The target is the outer membrane lipoprotein Blc from Dyella: MRVPRIFVMALMAMLALPAARAQQLANAPVQQLDLKRYLGEWHEIAHLPMFFQRQCVDTISAAYRSLPDGQVSVHNACRTRDGQMDASDGVARTTPVAGALKVRFAPSWLAWVPWVWADYWVLEVDPEYRWALVGSPSRNYLWVLSRDAHMQRSQFEALRHRAQLRGYPIERLVMSAPLD

The starting binder is a nanobody, numbered sequentially along its chain: QVQLVESGGGLVQAGGSLRLSCAASGFISSILATAWFRRAPGKEREFVAAILSDGRSTYYADSVKGRFTISRDHAKNTVSLQMNSLRPEDTAVYYCAALTLKYAAAGSFGFFVYWGQGTRVTVSA

Computed backbone of the complex, before any changes:
């Protein structure tokens, strides 16, 4: 008995059904951000690892303050494996998109070089400015920030899930501070 | 992880020329940029010139623009500073510096700066 061509085409069509697609969120900075409220101290709760992450073990923070020229000073600090505090100072500048900043930690004598300015995208910020989700166009950088050096587990898991919906590789996410 | 050695300093009359060299060794593949700085007696170290690792992108302090040329010899891993039309105010110890990537954390990138020992340039009136 020959299998009819119509039956074979119907079976192939069923096998060609599109794969279930995860719900996606746009990877884009917020269009509105109150920069004055965003300033101050932030603690890193979690991050995507970079090749330098082995230096910092905990107590990872960033402090942002206004500069007279309209830029923002950036002071990042962490505790290293030997127990000492390490710090780096940088500058952030605004762009036409409120939640998109450019950050430079290279010395000022390299500020003319475009690739020393990293994209800093505020993907989400708490309505009361108590937490933030920060990423990048490439999805290679991701930080979960909090005003406190801890975060409720349910709040963290919600942010992690929305980062996944934005296409970030959250399976590589590393905790920098405890969850409640 | 990177060592820098300057050479080519010396005594020269105003209007003269000198060529400084900065030889890099160690983990030189990590170098993103090389620069020259100088420190005159009683003054802070000041920027002179920089070149990116591509050997083409350069930047100069206004005080040396048109008189000094920074260049890179790819084969020898050497960065040079050609100093023409020298003036007494160019008298300083000249330092080579190399910039390498240190870390990224909390939306930031850190850099290491490695310094050479310096080479003295004296320009007599």

Every structure and binding effect here is a computed prediction, and none should be taken as an experimental finding.

Our first trial is L99S+Y103I, in the binder's CDR3. Leu99 rests on target Pro107 and Leu110, while Tyr103 lies against target Phe52 and Gln55 and hydrogen-bonds to Ser88. The variant's predicted affinity, set against the start, comes out about even. Ser99 has no lasting contact, and Ile103 keeps only Phe52. The binder shifts: its Ala33, Ala35 and Phe37 lose contacts with target Leu110 and Trp109, but its Phe109 gains target Cys56, Asn76 and Ala77, perhaps in compensation. The start remains our working design.

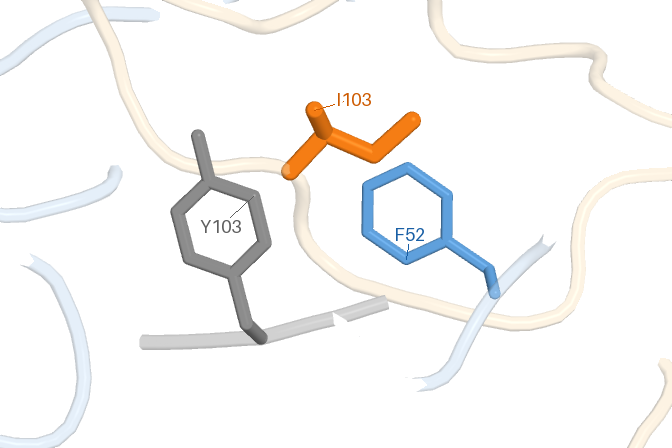
Y103I beside target Phe52, with the old binder laid onto the new pose; old side chains are gray, new ones orange and target residues blue. Here and below, any dashes link polar atoms that lie close in one sampled model; only those that persist from model to model count as bonds in the text.

Next comes Y103W, which enlarges that same ring beside target Phe52, Gln55 and Ser88. In summary, the prediction is a neutral change, and we keep tyrosine. Tryptophan only grazes target Phe52, Gln55 and Asp86 and loses the hydrogen bonds to Ser88, so those bonds seem dispensable here.

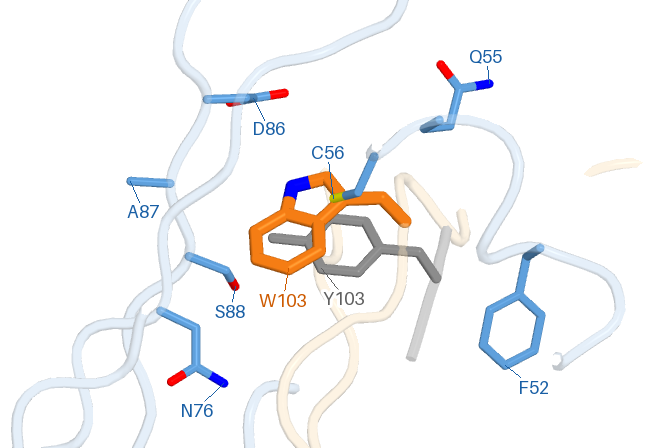
Y103W with target Phe52, Gln55, Asp86 and Ser88.

A104P+S108G stays in CDR3, where Ala104 touches target Met50, and Ser108 meets target Phe105 and hydrogen-bonds to Asn76. Of the working design and this variant, the better predicted binder is the variant, so both substitutions carry forward. Pro104 brushes target Met50, Gln53 and Cys56, and Gly108 brushes Phe105. Such light contacts don't explain the gain. Proline restricts a backbone and glycine permits unusual turns, so the pair may favor a useful loop shape.

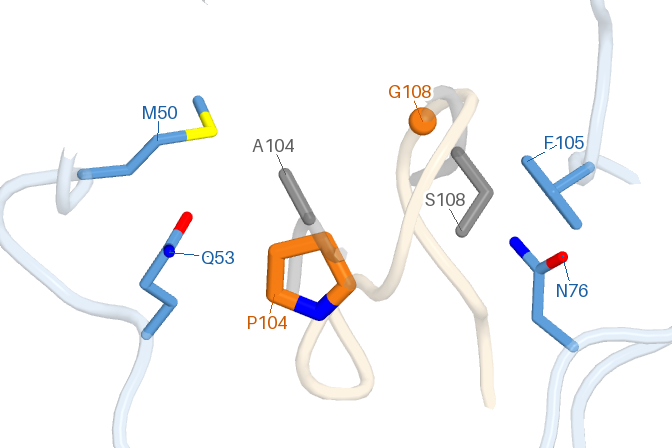
A104P+S108G with target Met50, Gln53, Asn76 and Phe105.

Y59I+F111W changes two aromatics: CDR2's Tyr59, against target Trp112, and CDR3's Phe111, against target Phe105 and Ala106. The change is predicted to hurt binding, and we drop it. The variant cannot be placed reliably on the target, so we have no new contacts to read. Either losing one ring or enlarging the other could be responsible.

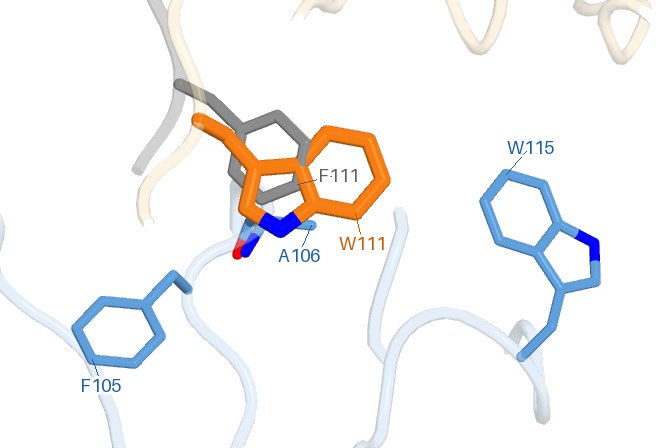
F111W with target Phe105, Ala106 and Trp115.

Now take L52G+Y103W. In the working design, CDR2's Leu52 sits against target Trp112, Val113 and Trp115, and Tyr103 leans on target Gln55. The computed result is weaker binding, with no dependable placement. Since Y103W was neutral earlier, suspicion falls on stripping leucine from a hydrophobic patch, although CDR3 has changed since then.

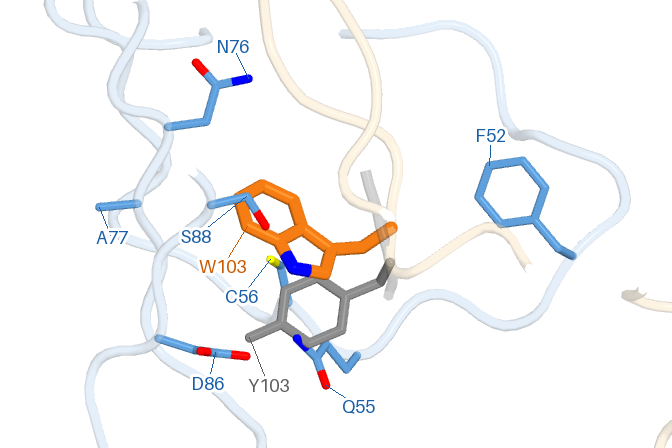
Y103W among target Phe52, Gln55, Cys56 and Asp86.

Consider L52Q+Y103F, which replaces the same two residues with the same target neighbors. It tends to worsen predicted binding, and again the pose is uncertain. Polar glutamine may suit the tryptophan patch poorly, but we can't separate that from the loss of tyrosine's hydroxyl. Leu52 and Tyr103 both stay.

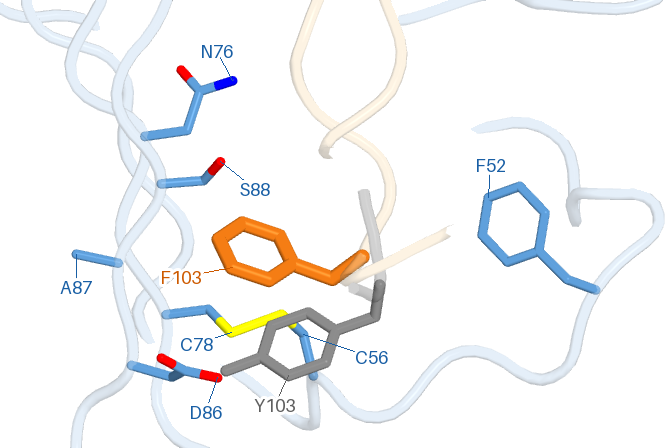
Y103F among target Phe52, Cys56, Cys78 and Asp86.

L101I+Y103G pairs CDR3's Leu101, currently without a stable target contact, with Tyr103, still on target Gln55. The variant's modelled affinity comes out behind the working design's. Ile101 now reaches target Phe52, but Gly103 only skims that ring and gives up Gln55. Isoleucine and tryptophan were tolerated at 103 earlier, so having no side chain may leave a gap or loosen the loop, though Ile101 could share the blame.

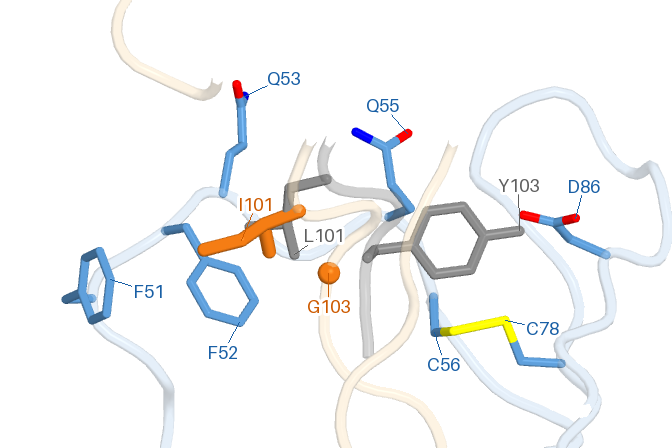
L101I+Y103G with target Phe51, Phe52 and Gln55.

F111W now appears alone, replacing the ring that lies on target Phe105 and Ala106. The prediction, in short, is a setback, and no trustworthy pose emerges. The larger indole probably fits poorly where phenylalanine sits. This could also account for the result with Y59I+F111W, leaving the effect of Y59I unknown.

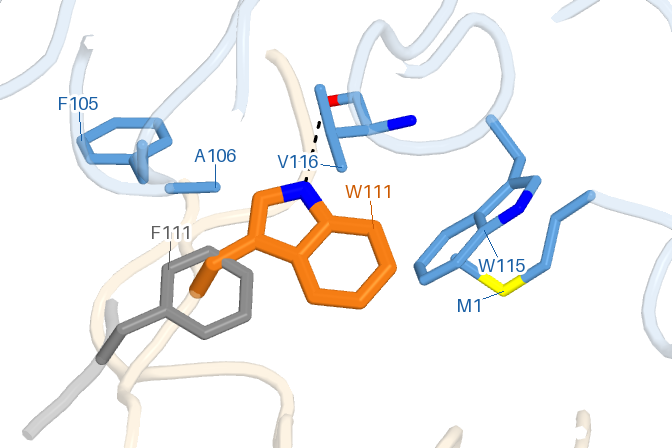
F111W beside target Phe105, Ala106, Trp115 and Val116.

S57I alters a CDR2 serine that lightly touches target Trp112. Of the two designs, the better predicted binder is the working design. Ile57 does settle against Trp112, and binder Lys102 gains a hydrogen bond to target Ser88, but binder Leu52 loses its own contact with Trp112. The new side chain may simply be competing with a well-placed neighbor.

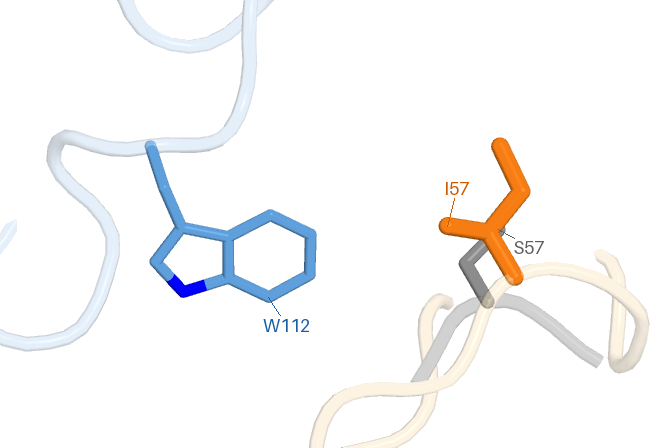
S57I beside target Trp112.

L99V shortens the CDR3 residue resting on target Pro107 and Leu110. The change helps predicted binding and joins the working design. Val99 keeps both contacts and adds target Trp109. Valine is still hydrophobic but branches closer to the backbone, which may let this target loop sit more snugly.

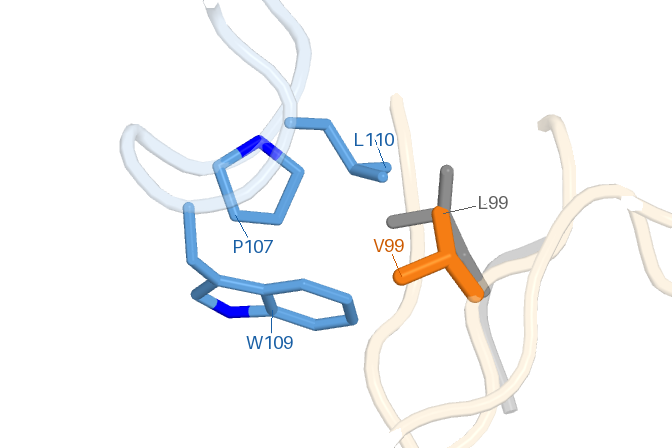
L99V with target Pro107, Trp109 and Leu110.

V99L+P104A restores two starting residues. Val99 holds those three target contacts, while Pro104 just grazes target Arg54 and Cys56. The computed result is far weaker binding, with no reliable pose, so valine and proline stay. The loss looks larger than undoing L99V alone would give, hinting that proline matters too, perhaps through loop shape.

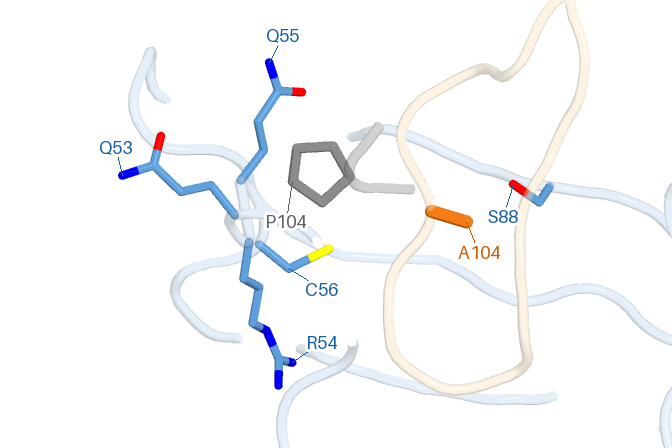
P104A near target Arg54 and Cys56, with the variant laid onto the earlier design's pose.

Consider A33V, in CDR1, where alanine sits against target Leu110. This substitution tends to worsen modelled binding and is left behind. Val33 adds target Trp115, and binder Ala105 gains target Asn76. However, binder Ser57, Val99 and Tyr103 lose target Trp112, Pro107 and Phe52, respectively. Extra bulk here seems to nudge other parts of the interface out of place.

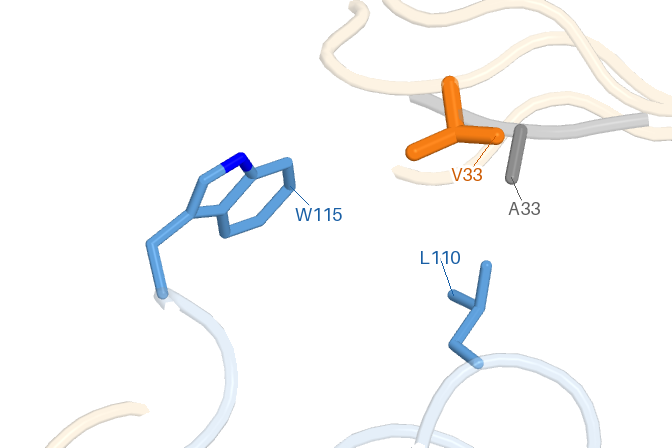
A33V with target Leu110 and Trp115.

A106I enlarges a CDR3 alanine that hardly reaches target Asn76. The variant's predicted affinity comes out far ahead, and it becomes the working design. Ile106 nestles among target Glu44, Ile60, Ser61, Ala62, Trp143 and Leu145, and its backbone hydrogen-bonds to Asn76. Nearby, binder Ala105 also meets Asn76, and binder Tyr103 trades target Phe52 for Cys56 and a hydrogen bond to Asp86. The likely reason for the gain is that isoleucine fills a largely hydrophobic pocket among the target's strands that alanine leaves empty.

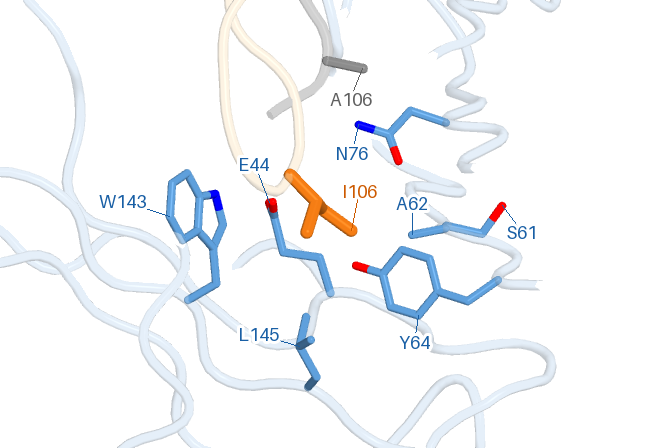
A106I among target Glu44, Ala62, Asn76, Trp143 and Leu145, with the old binder laid onto the new pose.

V99M+G107W enlarges two more CDR3 residues. Val99 contacts target Pro107, Trp109 and Leu110, and Gly107 skims target Val103, Phe105, Ala118, Tyr120 and Trp143. In sum, the prediction is a large setback, and neither is kept. Met99 loses Trp109, while Trp107 presses on Tyr120 and Trp143. Binder Tyr103 slips from target Gln55 and Cys56 to Phe52, and binder Ser57 leaves target Trp112. Tryptophan may overcrowd the space, though methionine could also contribute.

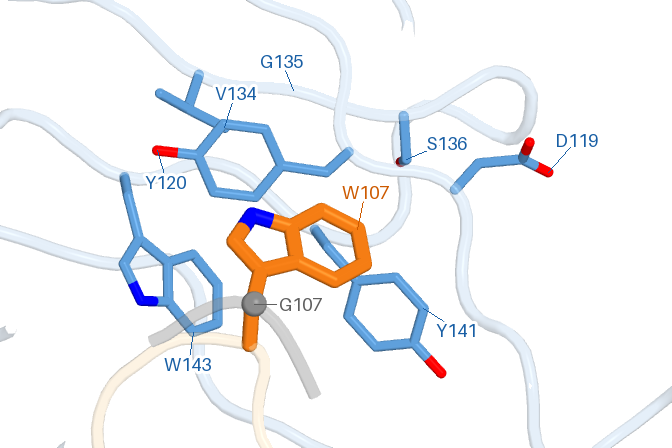
G107W with target Tyr120, Tyr141 and Trp143.

K102R swaps one positive charge for another in CDR3. Lys102 forms a salt bridge with target Asp86 and hydrogen-bonds to Ser88 and the backbone of Ala87. Of the two designs, the working design is expected to bind better, so lysine stays. Arginine keeps the salt bridge and the Ser88 bond but loses Ala87, suggesting that lysine's compact tip fits these three partners better than a broad, flat one.

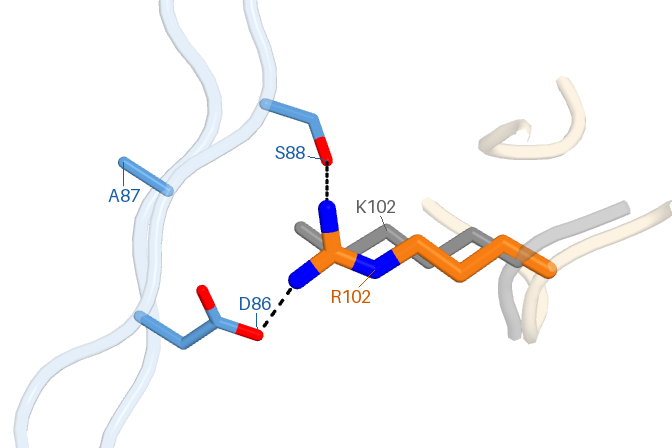
K102R with target Asp86, Ala87 and Ser88.

T58S+A105I changes CDR2's Thr58, which brushes target Trp112, and CDR3's Ala105, which lies on target Asn76. The change helps predicted binding, and both substitutions are kept. Ser58 still only brushes Trp112, whereas Ile105 now rests on target Phe105. Covering that ring with a hydrophobic side chain is a plausible explanation, but neither substitution is tested alone.

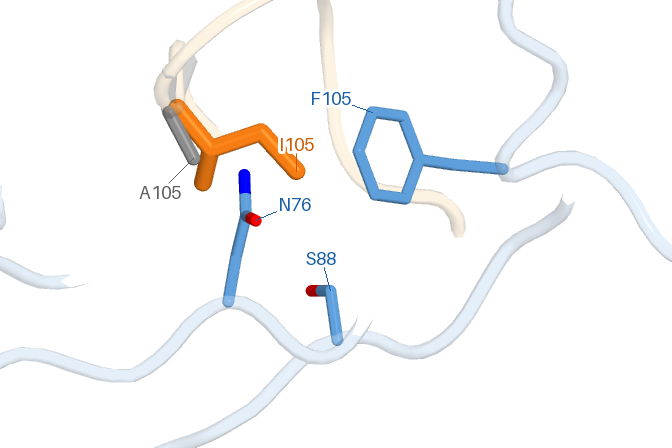
A105I with target Asn76, Ser88 and Phe105.

The best design overall carries T58S+L99V+A104P+A105I+A106I+S108G. Its interface is modelled with confidence, and it is predicted to bind far better than the start.

Here is its sequence: QVQLVESGGGLVQAGGSLRLSCAASGFISSILATAWFRRAPGKEREFVAAILSDGRSSYYADSVKGRFTISRDHAKNTVSLQMNSLRPEDTAVYYCAAVTLKYPIIGGFGFFVYWGQGTRVTVSA

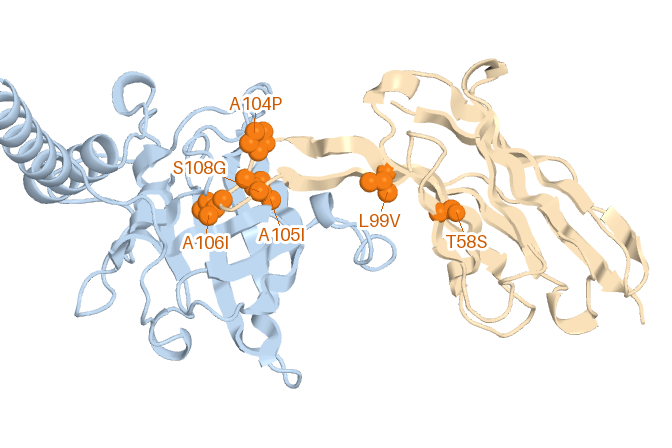
The whole final complex, with the target pale blue, the binder pale orange and side chains that differ from the start as orange spheres.

So what does this target want? The predictions favor, most clearly, a branched hydrophobic residue at binder position 106, reaching toward target Ile60, Trp143 and Leu145. Around it they favor the binder's Pro104, Ile105 and Gly108, each introduced as part of a pair. Binder Lys102 and Tyr103 supply the polar contacts around target Asp86, while binder Phe109 covers target Met50, Phe52 and Tyr141, and binder Phe111 covers target Phe105.

The target's loop from Pro107 to Trp115 calls for a closely fitted, mostly hydrophobic surface: compact valine at binder position 99, small residues at 33 and 57, Leu52 and Tyr59 against target Trp112, and framework Phe37 and Phe47 against target Trp109.

The predictions disfavor extra bulk at binder positions 33, 57 and 111, and arginine at 102. On the weaker evidence of paired substitutions, they also disfavor glycine or glutamine at 52, glycine at 103 and tryptophan at 107. Added hydrophobic bulk appears to pay where there is room to fill, and to cost where it displaces a neighbor that already fits.